How does a protein grip a surface where charged and greasy side chains sit side by side? This site on DnaG, the DNA primase of Nanoarchaeum equitans, mixes aspartates and arginines with isoleucine, valine and proline. A nanobody must cover the nonpolar surface while compensating polar groups for the water they lose.

The target sequence: MAKFAPVQYKYIIKAEFEIDGIVDREDIIGAIFGQTEGLLGMELDLRELQKQGKLGRIEVEYKRVGNKTIGTITIPTSLKAVETSLIAAAIETVDRVGPAKARFRVKEIVDVRSSKREYIRNRAKELFVQLLSKTAPDIEELRRELEEAYYSKQLIEYGEEKLPAGPLVEKSDEIILVEGRADVVNLVKHGILNVLGMNGINIPKSVVELSKRKKVTLFIDGDRGGELVLRNLLAAGADIDYVAVAPPGREVEELTNKEILKALKSKIPLEQYIKNLRISINNDENKEKYKELLSKVFDTKKAIVFDEQFNIIDEKPLEEIDKLPSAYGIAIDKILDNETYAKIKGKYQLILALDSNVNAQERVITLKDIQ

The starting nanobody: EVQLVESGGGVVQPGGSLRLSCAASGFSFSSNYLYWYRQAAGIERELIASISRGGETNYVDSVKGRFTISRDNSENTMYLQMNSLRAEDTGLYYCAAKSYTYGKNPQLYEYWGQGTLVTVSS

The predicted pose of the binder on its target:
């Protein structure tokens, strides 16, 4: 089974170009590969490096100015500095894009790891302090208290309600809206500075007004509490553009930097999020079929898989749920939890369960949903 | 045999319209950037319109809004629709097709037609 692993880039080549003609984007990329072919030998061939994952996707941005195409390219690489520099120099030899004369100039080579080195340096200082305090059995709790105190000083107050916010909330065209102060502190700690918190269940008027002026991503916990927050925001008239969800069973306030970035990158438009919630419940003409299937599995300790016509294909005890074939849907005699979901993720379009404490990508219909 | 042949030229009154065609034989337009050039008497050939392989167009200011370049790769033909013609549009109109190959022997290929005359007279 092939898996996509995250590519950790070391450098980004940024180059500018001017092309004496109107050319297509794919010809810009094709010229880079075509005119550098063979210049640096087989081991630094750009096509091969890209196949190996050592050279990232070439990003091209340009505009037309008269009969010219002017722009920039961005090329991420996991190669070392010497090889990256050689590739950058080879790119400067590109003098044609399609039939048009071109000039490429490398503007800079960015060291991606500089921000990681700063993180490592700061974290190492924290760990050193922990080492010096090793006689305290609750060092982790003390560290958390010190971090909260430190990063709380970076917060500002927003609006008449004095809402906790990151320092860039007013300057940014986009904001990330979270439930409370602890979430704001955690996001600021991880460099997300355009964040705004709310003070509990009551939706502040300042949030509603801000949502009408700025693009808002609501970042919610990976449980049903997040759905309630969204519902209250919409009832108050807030204009939410996107929803980001913490991993199942996780709260925003406890997420790592990687989890925060992943969740924000995976945000979806509000309309799609609401559609996912509603289609599993209110607009489904097969509601009685769901009731029948859940009734058949209830108190049996089994799971049943079924086709698009709701005919049972196979059934097995819950312990063998991973041995059931892929199908249109599955009905299970349990609460859908993270362990069970990991075994069935991606195998079905529809999941019927007694209840759910996970935020599945598939449609989930529970006993509560079909009443 | 590689050939570009223009057609559709002629005499037209100011404000009138003409549609030029350029047909290729011996090679495919699909791999080429396509161009219309104009040459007035005593003046060097000037590029007036271009269309990329993906259909992106560009025009010189003097024809923008009046001329429309298009291509039909399945018919191996390019067109220039010329509207609101002016006396200064009088000249010999050439089509050109250009492509570039990379590799050990990089080469620019240019193919030119013989031109078709457009006369705009009052």
């Amino acid at each position: 089974m092939a898996k996509f692993a995250p590519v950790q880039y070391k450098y980004i080549i940024k180059a500018e170009f001017e092309i004496d003609g109107i050319v297509d984007r794919e010809d810009i990329i094709g010229a880079i590969f075509g005119q550098t072919e063979g210049l640096l030998g087989m081991e630094l061939d750009l096509r091969e490096l890209q196949k190996q994952g050592k050279l990232g996707r070439i990003e091209v941005e340009y505009k037309r100015v008269g009969n010219k195409t002017i722009g920039t390219i961005t090329i991420p690489t996991s190669l070392k500095a010497v090889e990256t520099s050689l590739i950058a120099a080879a790119i400067e030899t590109v003098d044609r894009v399609g039939p048009a004369k071109a000039r490429f100039r490398v503007k800079e080579i960015v060291d991606v790891r500089s921000s990681k080195r700063e993180y490592i340096r700061n974290r190492a200082k924290e760990l050193f302090v922990q080492l010096l305090s090793k006689t305290a059995p609750d060092i982790e709790e003390l560290r958390r208290e010190l971090e909260e105190a430190y990063y709380s000083k970076q917060l500002i107050e927003y609006g008449e309600e004095k809402l906790p916010a990151g320092p860039l909330v007013e300057k940014s065209d986009e904001i990330i809206l979270v439930e409370g102060r602890a979430d704001v502190v955690n996001l600021v700690k991880h460099g997300i500075l355009n964040v705004l918190g709310m003070n509990g269940i009551n939706i502040p008027k300042s949030v509603v007004e801000l949502s009408k002026r700025k693009k808002v991503t609501l970042f919610i916990d990976g449980d049903r509490g997040g759905e309630l927050v969204l519902r209250n925001l919409l009832a108050a008239g807030a204009d939410i553009d996107y929803v980001a969800v913490a991993p199942p069973g996780r709260e925003v306030e406890e997420l790592t930097n990687k989890e925060i970035l992943k969740a924000l990158k995976s945000k979806i438009p509000l309309e799609q999020y609401i559609k996912n919630l509603r289609i599993s419940i209110n607009n489904d003409e097969n509601k009685e079929k769901y009731k029948e299937l859940l009734s058949k599995v209830f108190d049996t300790k089994k799971a049943i898989v079924f086709d698009e016509q709701f005919n049972i294909i196979d059934e097995k005890p819950l312990e063998e749920i991973d041995k059931l074939p892929s199908a249109y849907g599955i009905a299970i005699d349990k609460i859908l939890d993270n362990e069970t979901y990991a075994k069935i993720k991606g195998k079905y379009q529809l999941i019927l369960a007694l209840d759910s404490n996970v935020n599945a990508q598939e449609r989930v219909i529970t006993l509560k949903d079909i009443q | 045999e590689v050939q570009l042949v223009e057609s559709g030229g002629g005499v037209v009154q100011p404000g009138g319209s003409l549609r030029l065609s350029c047909a290729a034989s011996g090679f495919s337009f699909s791999s080429n950037y396509l161009y219309w050039y104009r040459q007035a008497a005593g003046i060097e050939r000037e590029l007036i319109a271009s269309i990329s392989r993906g259909g992106e167009t560009n025009y010189v200011d003097s024809v923008k809004g009046r001329f429309t370049i298009s291509r039909d790769n399945s018919e191996n033909t390019m067109y220039l629709q010329m509207n609101s013609l002016r006396a200064e549009d009088t000249g010999l109109y050439y089509c050109a097709a250009k492509s570039y190959t990379y590799g050990k022997n990089p080469q620019l290929y240019e193919y030119w037609g013989q031109g078709t005359l457009v006369t705009v007279s009052s």

Every verdict on binding here comes from scoring the interface of a predicted structure, so neither structures nor outcomes are measured. Numbering runs sequentially along each chain, not by an antibody scheme. The starting nanobody is the first lead.

Problem: What happens when the binder's Glu56, in CDR2, changes to Arg?

Solution: Predicted affinity falls sharply, and the substitution is dropped. Glu56 forms a salt bridge with the target's Arg64, whereas the new design cannot be placed reliably on the target. Repulsion between the arginines is a plausible cause.

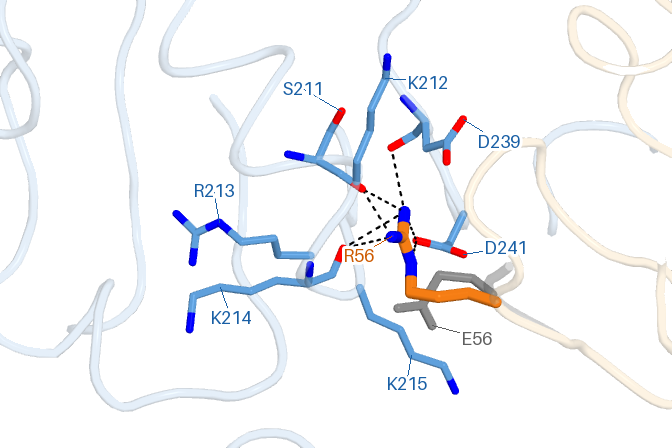
Glu56 (gray) to Arg (orange), with the old binder overlaid on the new pose and target residues including Lys212, Arg213 and Asp239 in blue. The close-ups each come from a single predicted structure, whose polar contacts are dashed; the text counts only contacts that most of the models share.

Problem: What about Asn32 to Tyr in CDR1, with Thr101 to Arg in CDR3?

Solution: The design ranks level with the current lead, which stays. Neither position makes steady contact with the target, before or after.

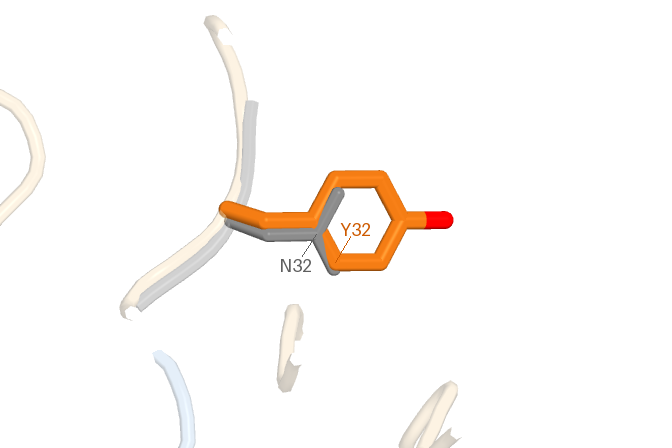
Asn32 to Tyr, with no target residue near enough to draw.

Problem: And if Asn32 to Tyr comes with Ser50 to Thr in CDR2?

Solution: This pair is predicted to boost binding, and both substitutions carry forward. The contacts do not explain why. Tyr32 has no steady partner, Thr50 only grazes the target's Ile22 and Asn67 as serine does, and the binder's Asn58 loses its hydrogen bond to Asn67.

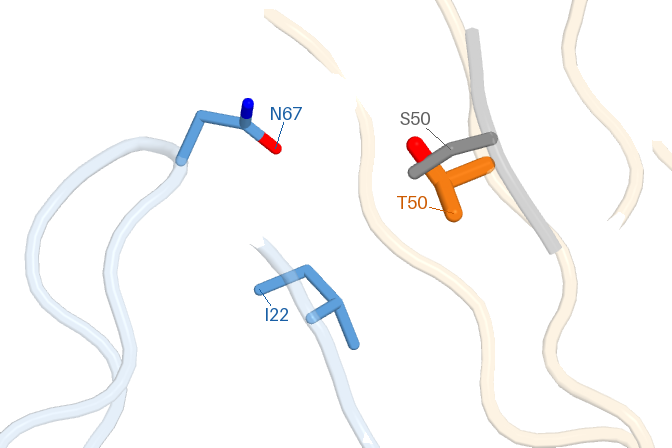
Ser50 to Thr beside the target's Ile22 and Asn67.

Problem: How does Ser30 to Arg in CDR1 fare alongside Thr50 to Ser?

Solution: It ranks slightly lower than the current lead and is set aside. Position 30 has no lasting contact either way, and position 50 still just brushes the target. A mild preference for threonine is possible, but the design does not isolate it.

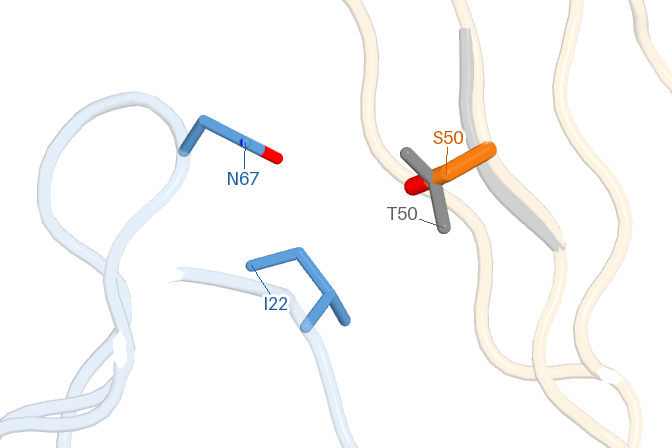
Thr50 to Ser, overlaid near the target's Ile22 and Asn67.

Problem: What does Glu56 to Tyr do, together with Thr50 to Ser?

Solution: The combination is computed to be unfavorable, so the current lead stands. Tyr56 lies against the target's Ile22 and Arg64, Ser50 stays marginal, and the pose shifts. Removing glutamate relieves a like-charge approach to the target's Asp24, but losing the Arg64 salt bridge probably costs more.

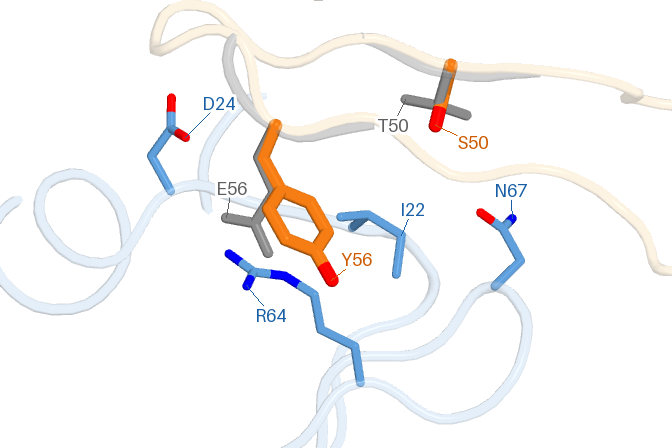
Glu56 to Tyr and Thr50 to Ser, overlaid near the target's Ile22, Asp24, Arg64 and Asn67.

Problem: What follows from Ser28 to Thr in CDR1 and Ser52 to Thr in CDR2?

Solution: Predicted affinity rises, and this design becomes the current lead. Thr52 keeps serine's hydrogen bond to the target's Asp24 and also nestles against Ile22, Val23 and Asp24. Its extra methyl group is the likelier contributor, since position 28 has no steady contact, though the substitutions are not tested separately.

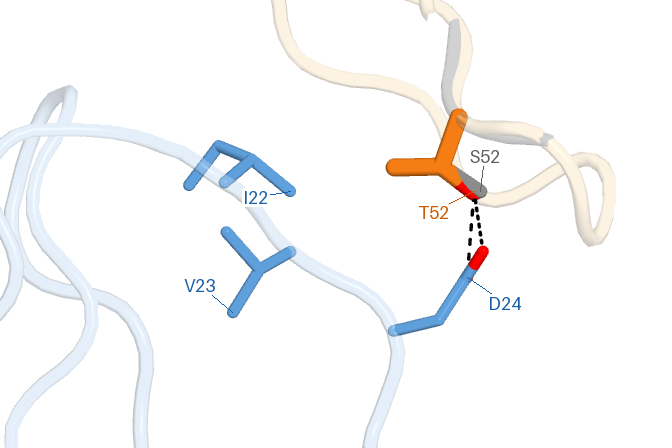
Ser52 to Thr beside the target's Ile22, Val23 and Asp24.

Problem: How about Gly54 to His and Glu56 to Phe in CDR2, plus Gly103 to His in CDR3?

Solution: The design ranks far lower and is discarded. In the current lead, the Gly54 backbone hydrogen-bonds to the target's Asp24, Glu56 pairs with its Arg64, and Gly103 skims its Gly34. The new design has no dependable pose, so crowding by the rings and loss of the salt bridge are only possible explanations.

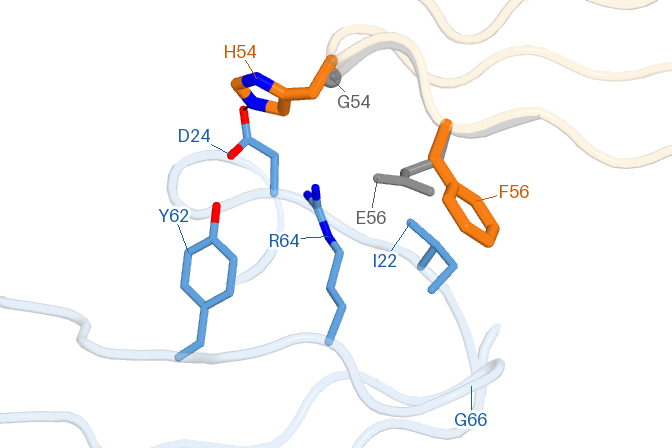
Glu56 to Phe and Gly54 to His, overlaid near target residues including Asp24, Tyr62 and Arg64.

Problem: Where do Thr28 to Ser, Thr50 to Arg and Asn58 to Tyr leave the binder?

Solution: They are predicted to diminish binding greatly, and none is kept. Arg50 reaches the target's Ile22 and hydrogen-bonds to Asn67. Tyr58, in CDR2, trades a hydrogen bond to the target's Gly66 backbone for packing across Ile22, Gly66 and Asn67. The binder's Glu56 also meets Ile22, while position 28 stays uninvolved. These contacts leave the fall unexplained, though confining a charged arginine may be costly.

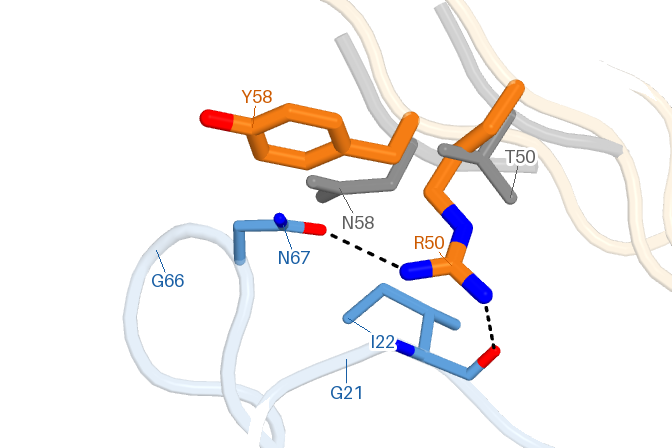
Asn58 to Tyr and Thr50 to Arg by the target's Gly21, Ile22, Gly66 and Asn67.

Problem: What if Asn58 to Tyr is joined by Thr50 to Met and Gly54 to Ser?

Solution: Predicted affinity is essentially unchanged, and the current lead remains. Met50 rests on the target's Ile22, Ser54 adds a side-chain hydrogen bond to its Asp24, and Tyr58 makes the same trade as before. Tyr58 is tolerated here, which casts suspicion on Arg50 in the previous design.

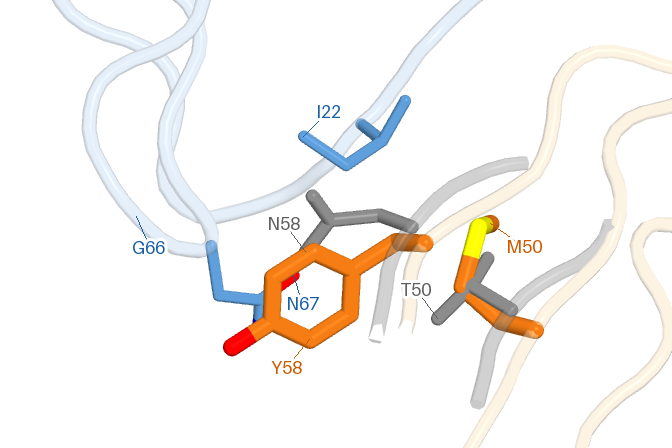
Asn58 to Tyr and Thr50 to Met by the target's Ile22, Gly66 and Asn67.

Problem: What comes of Thr28 to Ser, Thr50 to Gln and Thr52 to Ser?

Solution: Predicted affinity falls, so the threonines stay. Gln50 gains contact with the target's Ile22 and a hydrogen bond to Asn67, and position 28 remains without a partner. Ser52 still bonds to the target's Asp24 but loses threonine's packing, which may account for the decline.

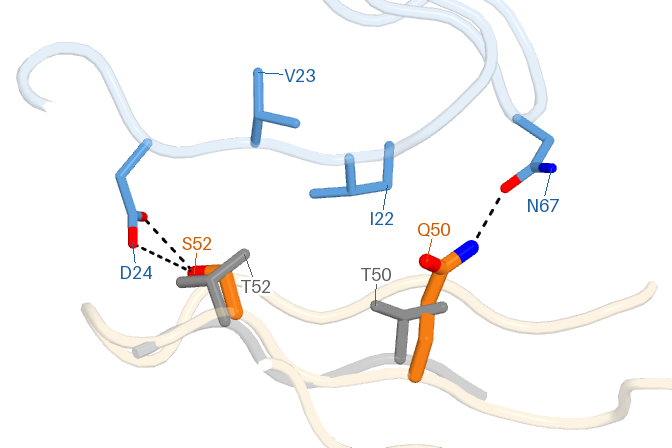
Thr52 to Ser and Thr50 to Gln by the target's Ile22, Val23, Asp24 and Asn67.

Problem: How do Gly54 to Ser and Asn58 to Tyr fare with Leu108 to Glu in CDR3?

Solution: The design ranks slightly higher and becomes the current lead. Glu108 exchanges leucine's contact with the target's Pro99 for a salt bridge to Arg96. Ser54 again bonds to the target's Asp24, Tyr58 covers its Ile22, Gly66 and Asn67, and the binder's Thr50 now settles against Ile22. Any of these could contribute.

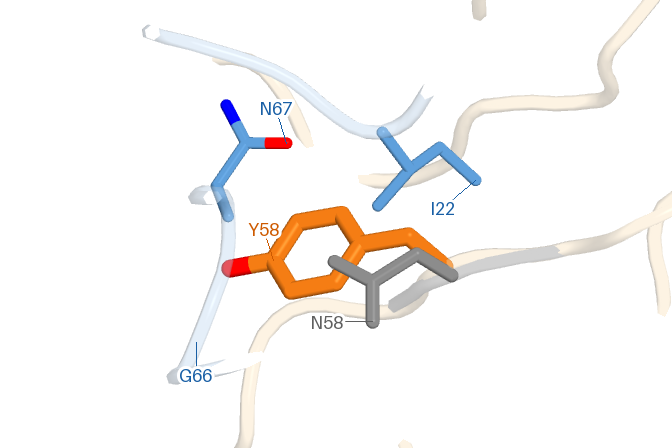
Asn58 to Tyr, overlaid near the target's Ile22, Gly66 and Asn67.

Problem: What is the effect of Lys98 to Phe and Ser99 to Trp in CDR3?

Solution: The pair is computed to be unfavorable and is dropped. Phe98 leans on the target's Pro99 as lysine does, and the binder's Tyr35 joins it. Position 99 swaps a faint touch on Pro99 for one on the target's Asp27. Nothing in these contacts clearly explains the loss.

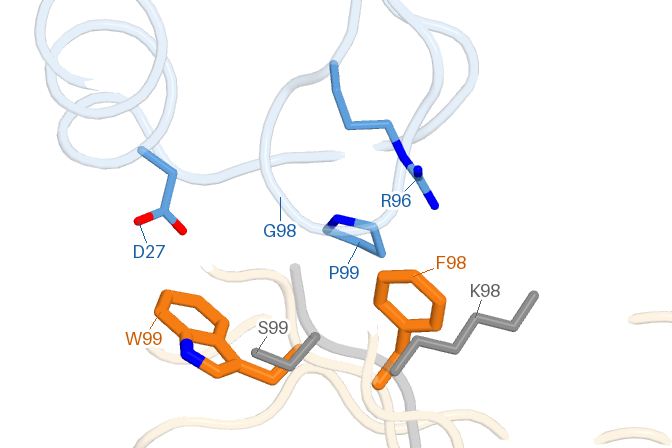
Lys98 to Phe and Ser99 to Trp by the target's Asp27, Arg96, Gly98 and Pro99.

Problem: What about Thr50 to Tyr with Glu108 to Leu?

Solution: Predicted affinity falls slightly, and the current lead holds. Tyr50 lies against the target's Ile22 and Asn67, hydrogen-bonding to the Ile22 backbone and to Asn67. Leu108 gives up the salt bridge and returns to the target's Pro99. Either substitution could be responsible.

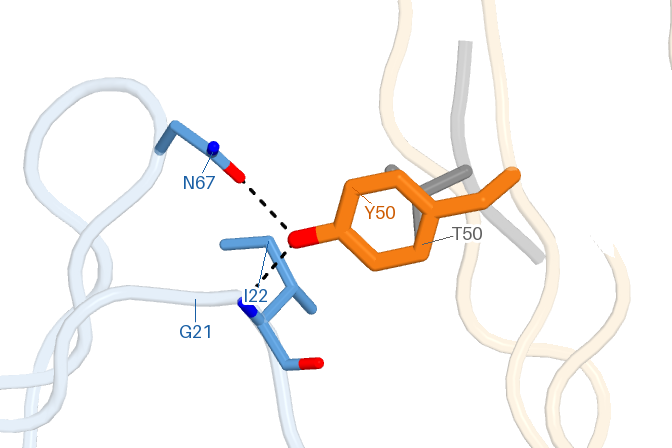
Thr50 to Tyr beside the target's Gly21, Ile22 and Asn67.

Problem: And Glu108 to Leu with Thr50 to Ser and, in CDR1, Leu34 to Met?

Solution: This design ranks about the same and is not adopted. Position 34 has no steady contact either way, Ser50 lets go of the target's Ile22, and Leu108 again exchanges Arg96 for Pro99. The Arg96 salt bridge therefore looks dispensable.

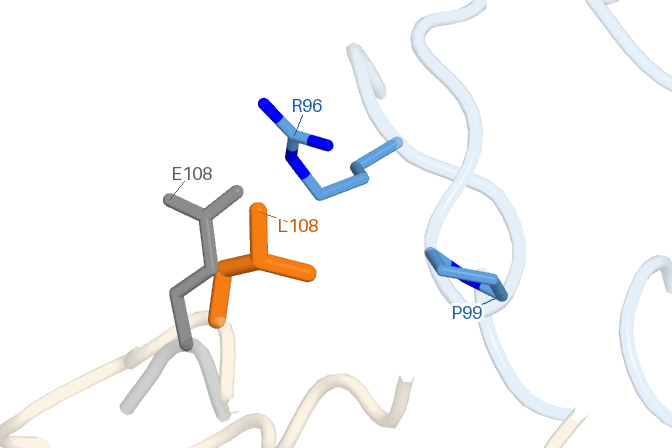
Glu108 to Leu beside the target's Arg96 and Pro99.

The best design overall is: EVQLVESGGGVVQPGGSLRLSCAASGFTFSSYYLYWYRQAAGIERELIATITRSGETYYVDSVKGRFTISRDNSENTMYLQMNSLRAEDTGLYYCAAKSYTYGKNPQEYEYWGQGTLVTVSS

It carries Ser28 to Thr, Asn32 to Tyr, Ser50 to Thr, Ser52 to Thr, Gly54 to Ser, Asn58 to Tyr and Leu108 to Glu. It ranks far higher than the start, and its interface is predicted with confidence.

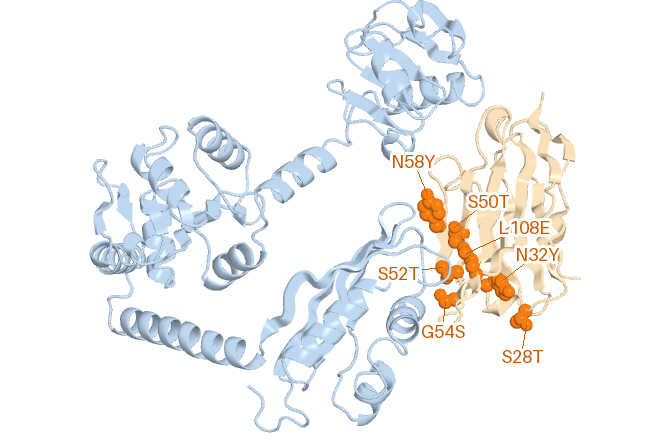
The final complex, with the target pale blue, the binder pale orange and the substituted side chains as orange spheres.

Against this target, the predictions favor a CDR2 that combines hydrogen bonding with close packing. Thr52, Ser54 and the Arg53 backbone bond to the target's Asp24, while Thr50, Thr52 and Tyr58 cover its Ile22. Complementary charges complete the fit, with Arg53 facing the target's Asp27 and Glu56 its Arg64.

Tyrosines that are never varied carry much of the remaining modelled interface: Tyr33 at the target's Val23, Asp24, Asp27 and Pro99, Tyr100 at its Arg96 and Gly98, and Tyr102 on the helix bearing Ala31, Gly34 and Gln35. The binder's Lys98 rests on Pro99, and position 108 appears to accept either glutamate or leucine.

The predictions disfavor designs that replace the acid at 56, put arginine at 50, return to serine at 52, or add aromatic bulk at 98 and 99, although most of that evidence comes from combined substitutions. Extra contacts alone do not ensure higher predicted affinity.